Client: The target is a hemerythrin HHE cation binding domain-containing protein from Actinocorallia. The site is mostly helical, with a hydrophobic patch, several basic side chains and an adjoining loop.

Target sequence: MTSEIRPPAVRPRTAGQPEADLTTFAIIHRAMRGEARRLAALTAEQGDLPFPAEREAALQRHLDHLLHEIHSHHAREDAIVWPVLVASAGAAIDLGPLTEDHAAIDPCLDRIRATRGVARATALADLRDLLDEHITEEEASVFPVLRRYVSKDDWDRCEKEIAKGPFGQMKWVVPLIAAYSTPPELAHLLKEAGPVMRLILRLTRPSFTRLSRAVYGA

Starting nanobody: EVQLVESGGGLVQAGGSLRLSCAASGFTYEVLGIDWYRQAPGKQRVVVASILDDGDTDYSNSVKGRFTISRDNAKNTVYLQMNSLKPEDTAVYYCAAYEYSSEGFTITDYWGQGTQVTVSS

The predicted pose of the binder on its target:
């Protein structure tokens, strides 16, 4: 068990170095927004009517993964990505507003965990809206800076640090990435990640598909 | 040291049953899951059944409904119960385990030596 998360040592990108490959970053953003939208719609449609017990249990397992990933995503941005941007780009970016957004998201996650029925549906709709606004701003302001100032090699080392974690969450995250990838994106990721990602996906996709069907109904 | 030891193979008449065992030990890190593969003469090795660390299972279409993978955590053993065996199930059966290191995002695969299953018509 590692005692703490540390950003890798990096240097500003020079003109001869390839740019950061943000494919996974973009897909994770798409997945978080997409799942928040789907869950907000599902729970709004159900209102105060209870889900059948088995479906509610599946929904809670799926929510546990999603809320964990949303929290972990912005925690890793604060701990790894933001320091790398500061080291590489200096004053070219102001991360304060994005960090404030991260602080606003956590109470929304807590409300989702603590509520059912209409209260949960309202909290999920709030999460959907917060994520849409936050991710739109983040991609508009951070992605160009990453591409300009962070080399592909340095970014790959960041992604290796970001990917550390127990298999229990990877079982959900890897097939989620595949589900939100276009065919060219998935082909690219499988080519770049090599046998590790292919193996994890093969092992985990069936159980993820069963969970998704249990939540969303096919 | 990681060890996977298969047993339970043999010769059986079509329609019969066998239970394969894979005794697994020596892992340092988290085990993602255990597969049973088979390799018929002159063919590629293919997965027939998988069991994940949480007990979730999956099967190839060719064995679904006839084979059951299960695990006994107390004995560190994974089983493949093979029912309604057909001559086309004749193969060397291998167990494979996948050890995941969260520190490096690395997977190490381990394989048993294989056990022969022969189904006569």
């Amino acid at each position: 068990m590692t005692s703490e998360i540390r950003p890798p040592a990096v240097r500003p990108r020079t003109a001869g170095q390839p740019e950061a490959d943000l494919t996974t970053f973009a897909i994770i953003h798409r997945a978080m927004r997409g799942e928040a939208r789907r869950l907000a719609a599902l729970t709004a449609e159900q209102g105060d009517l209870p889900f059948p017990a088995e479906r509610e249990a599946a929904l809670q397992r799926h929510l546990d993964h999603l809320l964990h990933e949303i929290h972990s995503h912005h925690a890793r941005e604060d701990a790894i990505v933001w320091p790398v941007l500061v080291a590489s780009a200096g004053a070219a970016i102001d991360l304060g507003p994005l960090t404030e957004d991260h602080a606003a998201i956590d109470p929304c996650l807590d409300r989702i965990r603590a509520t059912r029925g209409v209260a949960r549906a309202t909290a999920l709709a709030d999460l959907r809206d917060l994520l849409d606004e936050h991710i739109t701003e983040e991609e508009a302001s951070v992605f160009p800076v990453l591409r300009r100032y962070v080399s592909k090699d340095d970014w790959d080392r960041c992604e290796k640090e970001i990917a550390k974690g127990p298999f229990g969450q990877m079982k959900w995250v890897v097939p989620l990435i595949a589900a939100y990838s276009t065919p060219p994106e998935l082909a690219h990721l499988l080519k770049e990640a090599g046998p590790v990602m292919r193996l994890i996906l093969r092992l985990t996709r069936p159980s993820f598909t069963r969970l998704s069907r249990a939540v969303y109904g096919a | 040291e990681v060890q996977l030891v298969e047993s339970g193979g043999g010769l059986v008449q079509a329609g019969g049953s066998l239970r394969l065992s894979c005794a697994a030990s020596g892992f340092t890190y988290e085990v993602l899951g255990i597969d049973w593969y088979r390799q018929a003469p002159g063919k590629q090795r293919v997965v027939v059944a998988s069991i994940l660390d949480d007990g979730d299972t999956d099967y190839s279409n060719s064995v679904k409904g006839r084979f059951t993978i299960s695990r006994d955590n107390a004995k560190n053993t994974v089983y493949l119960q093979m029912n309604s065996l057909k001559p086309e199930d004749t193969a060397v059966y291998y167990c494979a385990a996948y050890e995941y290191s969260s520190e490096g995002f690395t997977i190490t695969d381990y394989w048993g030596q294989g056990t022969q299953v022969t189904v006569s018509s």

How do they meet?

Consultant: Numbering runs sequentially along each chain, with no antibody scheme. The nanobody's aspartates pair with target K171, R202 and R210, while its hydrophobic side chains cover target F167, M170, V196, L199, I200 and L203. None of these binders has been made or assayed, so all structures and binding effects are predictions.

Client: What does the nanobody mutation I107→V do?

Consultant: It is predicted to stabilize the complex, making this mutant the incumbent, the design that later mutations build on. In CDR3, isoleucine touches target V196, L199 and I200. Valine keeps only the first two, so the contacts don't explain the gain.

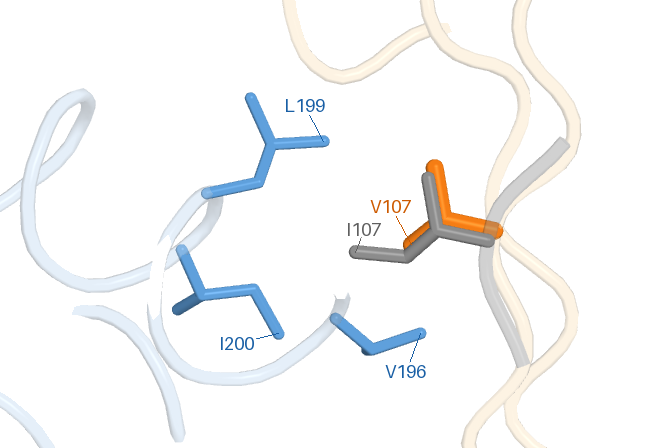
I107→V is shown with the old side chain gray, the new one orange, and target V196, L199 and I200 blue. Here and below, any dashes link polar atoms that lie close in one sampled model; only those that persist from model to model count as bonds in the text.

Client: What about D35→N/D53→G?

Consultant: This mutant is expected to be a far weaker binder. D35 in CDR1 and D53 in CDR2 form salt bridges with target R202 and K171, respectively. Losing both charges may be responsible, but the mutant has no reliable pose.

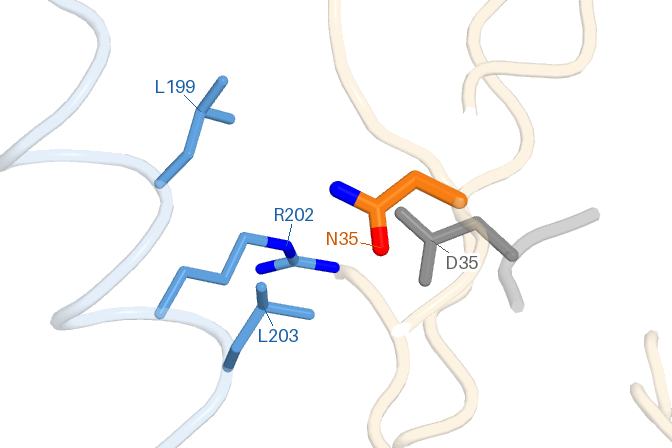
D35→N is shown with target L199, R202 and L203.

Client: And L32→Y?

Consultant: It is computed to be highly unfavorable. This CDR1 leucine rests against target F167 and L203. Tyrosine may be too bulky there, though its placement is uncertain.

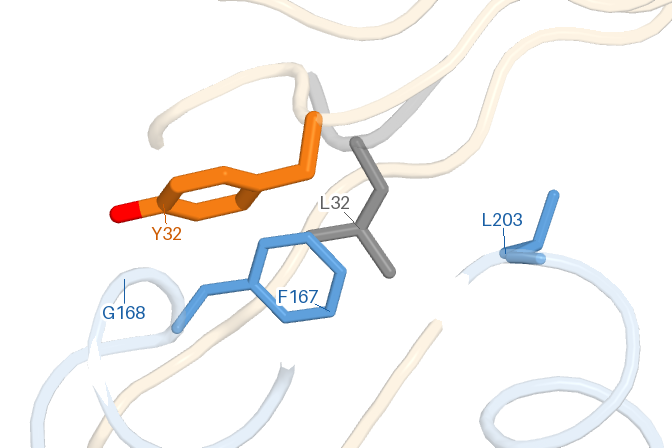
L32→Y appears beside target F167, G168 and L203.

Client: How does L52→W fare?

Consultant: By the model, it is much less likely to bind. L52 in CDR2 lies against target L203, and with tryptophan no convincing arrangement emerges. The large ring plausibly lacks room.

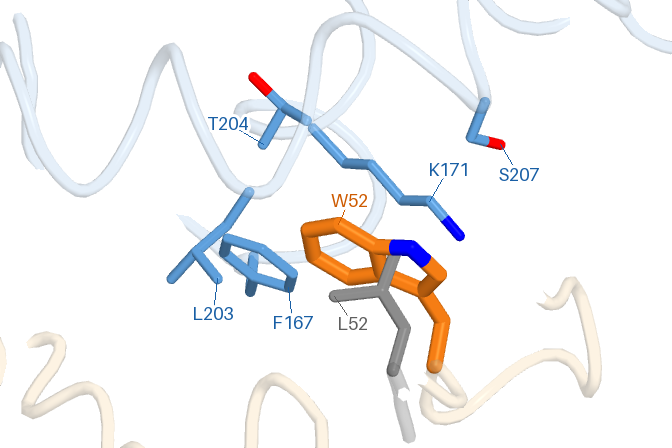
L52→W is drawn with target F167, K171, L203 and S207.

Client: What happens with D35→E/Y98→W?

Consultant: The pair is predicted to destabilize the complex. D35 pairs with target R202, while Y98 in CDR3 hydrogen-bonds to that arginine and touches target L199 and L203. A longer acid or the missing hydroxyl could upset this geometry, but the new pose is unresolved.

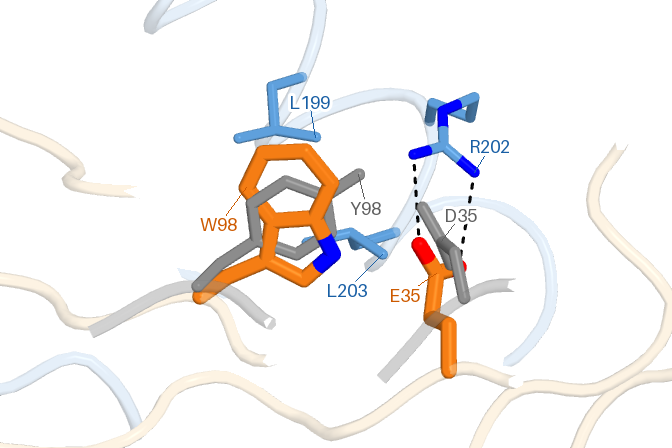
D35→E/Y98→W is shown with target L199, R202 and L203.

Client: And L32→I?

Consultant: A much stronger binder is expected, and it becomes the incumbent. Isoleucine keeps leucine's contacts with target F167 and L203, and the nanobody's D53 now also reaches F167. Branching nearer the backbone may fit this hydrophobic surface better without adding volume.

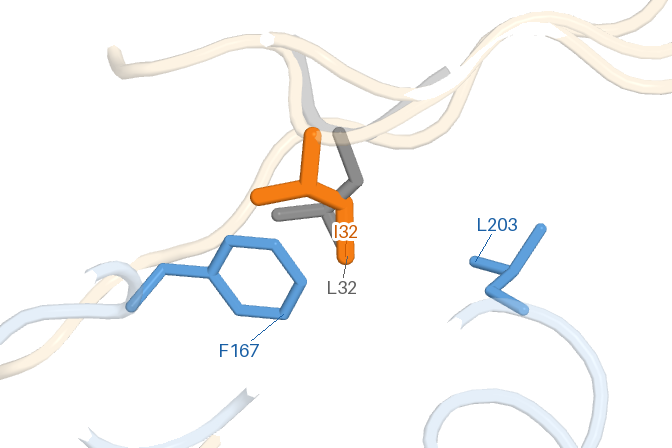
L32→I appears with target F167 and L203.

Client: What about G33→A/D53→S?

Consultant: Together they are computed to be favorable, and both carry forward. In CDR1, alanine reaches target L203, where glycine has no steady contact. Serine gives up the salt bridge to target K171 and only grazes F167.

Nanobody L52 and D54 now lean on K171, D56 switches its salt bridge from target R210 to K171, and I32 loses contact with L203. The added methyl or the CDR2 rearrangement could account for the gain.

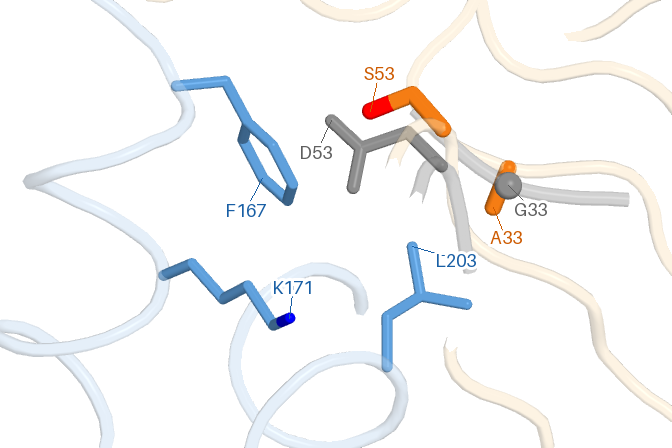
G33→A/D53→S is drawn with target F167, K171 and L203.

Client: How about L52→F/D54→I?

Consultant: Binding is far less likely, by the model. Both original CDR2 residues touch target K171, and D54 also pairs with its charge. Added bulk, the lost acid or both may be at fault, with no dependable pose to distinguish them.

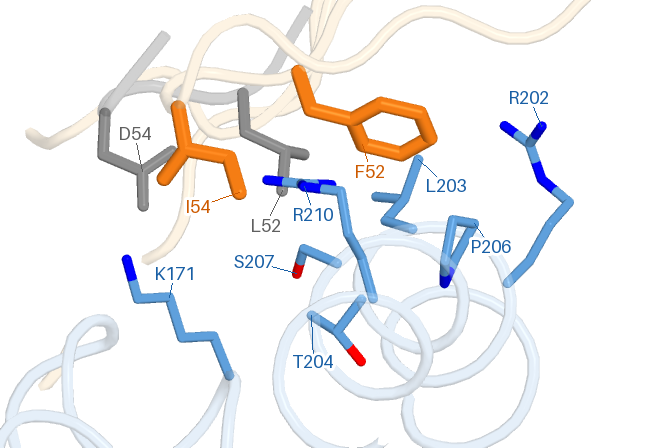
L52→F/D54→I is shown with target residues including K171, L203 and S207.

Client: What does I34→T do?

Consultant: Predicted binding is essentially unchanged, so the incumbent stays. Neither side chain makes lasting target contact at this CDR1 position, which may explain the tolerance. A hydrogen bond appears between nanobody E103 and target S3, without evident benefit.

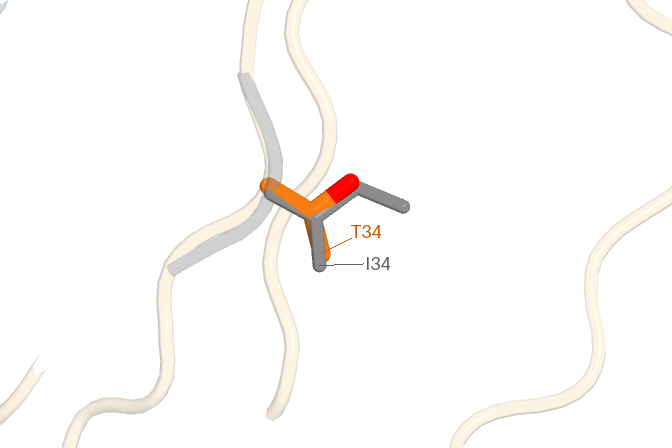
I34→T is shown with no target residue near enough to draw.

Client: And L52→Y?

Consultant: It is predicted to destabilize the complex severely. The incumbent's leucine sits against target K171, whereas the mutant cannot be placed with confidence. Taken with tryptophan and phenylalanine, this suggests too little space for an aromatic ring.

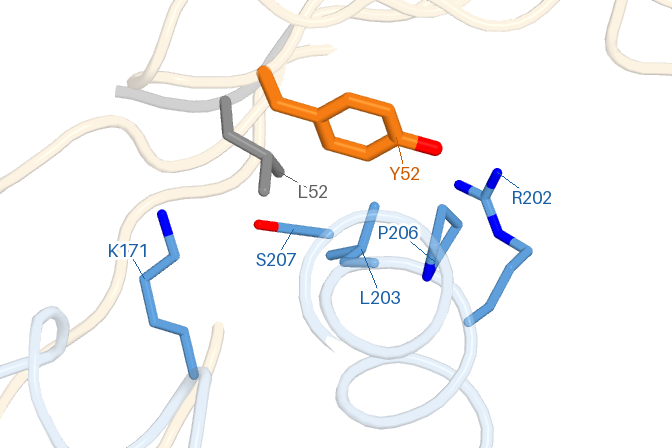
L52→Y appears with target K171, R202, L203, P206 and S207.

Client: What comes of I32→A/V107→W?

Consultant: The result is expected to be a much weaker binder. Alanine still touches target F167. Tryptophan trades valine's contact with target L199 for F167, V196, I200 and L203, while nanobody F105 loses V196 and I200. New contacts from nanobody Y100 and E103 to the target loop don't compensate. Tryptophan may displace its neighbor, or alanine may fill too little space.

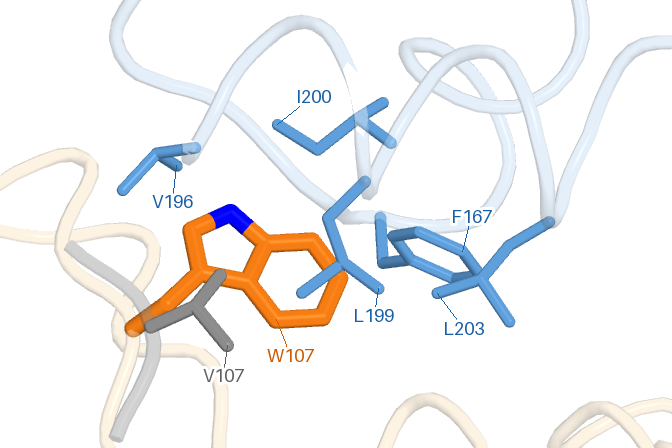
V107→W is drawn with target F167, V196, L199, I200 and L203.

Client: And S50→R/D56→G?

Consultant: This CDR2 pair is computed to be strongly unfavorable. S50 only brushes target R202 and L203. Arginine settles against L203 but brings positive charge close to R202, whose salt bridge with nanobody D35 disappears. Glycine forfeits D56's bridge to target K171 and its contact with S207. Repulsion and lost charge pairing probably both contribute.

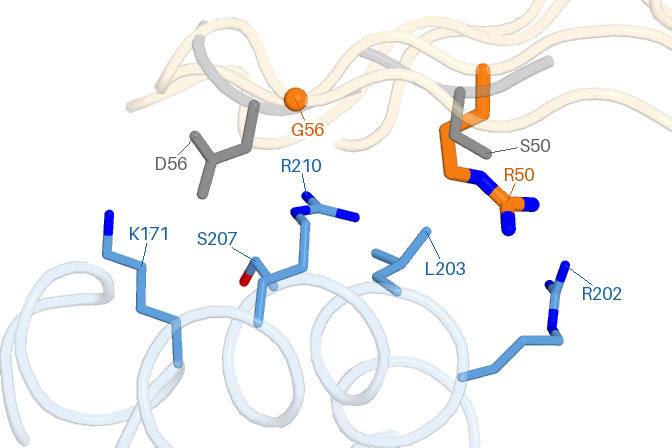
S50→R/D56→G is shown with target K171, R202, L203, S207 and R210.

Client: What about S102→W/E103→Q?

Consultant: The model makes this mutant far less likely to bind. In the incumbent's CDR3, S102 touches target G165 and E103 skims K164. Tryptophan instead meets target E69, A163 and V173, glutamine meets I162, and the nanobody shifts position. The new contacts may come at the expense of the original fit.

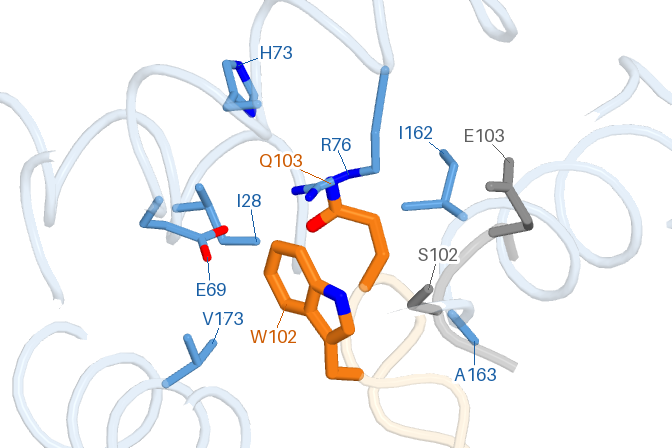
S102→W/E103→Q is shown near target E69, I162, A163 and V173, with the old binder laid onto the new pose.

Client: How does S101→D/F105→Y fare?

Consultant: It is predicted to stabilize the complex and becomes the incumbent. In CDR3, tyrosine keeps phenylalanine's contacts with target M170 and V196, drops I200 and adds A163 and K164. Nanobody E103 gains a backbone hydrogen bond to K164 and V107 regains V196, while S102 leaves target G165.

Tyrosine may suit this more polar edge of the patch. Position 101 makes no steady target contact either way, but an indirect contribution remains possible.

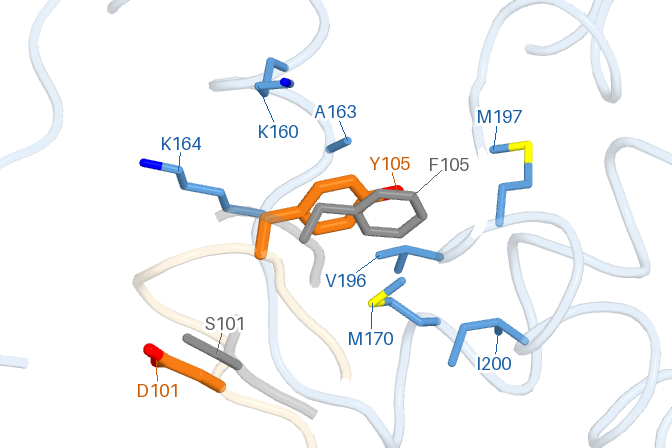
S101→D/F105→Y appears with target residues including A163, K164, M170 and V196.

Client: And Y100→N/Y105→D?

Consultant: A weaker binder is expected. Y100 in CDR3 hydrogen-bonds to the backbone of target G165 and covers F167 and M170, whereas asparagine scarcely reaches F167. Aspartate gives up Y105's packing and only grazes target K160 and K164. Nanobody E103 swaps its backbone hydrogen bond to K164 for a salt bridge, apparently too little to replace the rings.

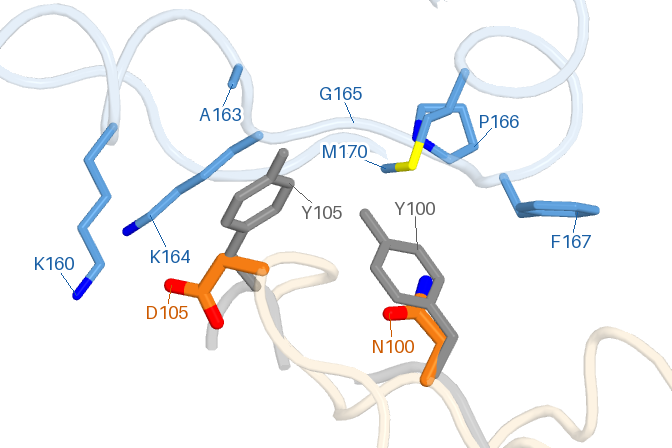
Y100→N/Y105→D is drawn with target residues including K160, K164, G165, F167 and M170.

Client: Which design ranks highest overall?

Consultant: The one carrying L32→I/G33→A/D53→S/S101→D/F105→Y/I107→V. It is expected to be a far stronger binder than the start, and its interface is modelled with confidence.

Its sequence: EVQLVESGGGLVQAGGSLRLSCAASGFTYEVIAIDWYRQAPGKQRVVVASILSDGDTDYSNSVKGRFTISRDNAKNTVYLQMNSLKPEDTAVYYCAAYEYDSEGYTVTDYWGQGTQVTVSS

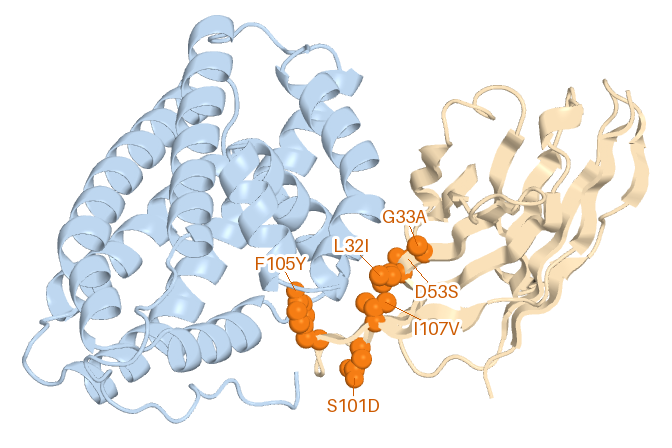
The whole complex shows the target pale blue, the nanobody pale orange, and side chains that differ from the start as orange spheres.

Client: So what does this target want from a binder?

Consultant: The predictions favor compact aliphatic side chains on the hydrophobic patch: nanobody I32, A33 and L52 around target F167 and L203, and V107 against V196 and L199. Aromatic rings suit nanobody positions 98, 100 and 105, the last two beside the target loop and M170.

They also favor acids facing the basic residues: D35 for target R202, supported by hydrogen bonds from nanobody Y37 and Y98, D54 and D56 for target K171, and D58 for target R210. Nanobody position 53 can do without its acid, at least alongside A33.

They disfavor tyrosine at nanobody position 32 and aromatics at 52. Judging from paired mutations only, they also argue against tryptophan at 102 or 107, positive charge near target R202, removing the acids at 35, 54 or 56, and replacing the tyrosines at 100 and 105 with small polar residues.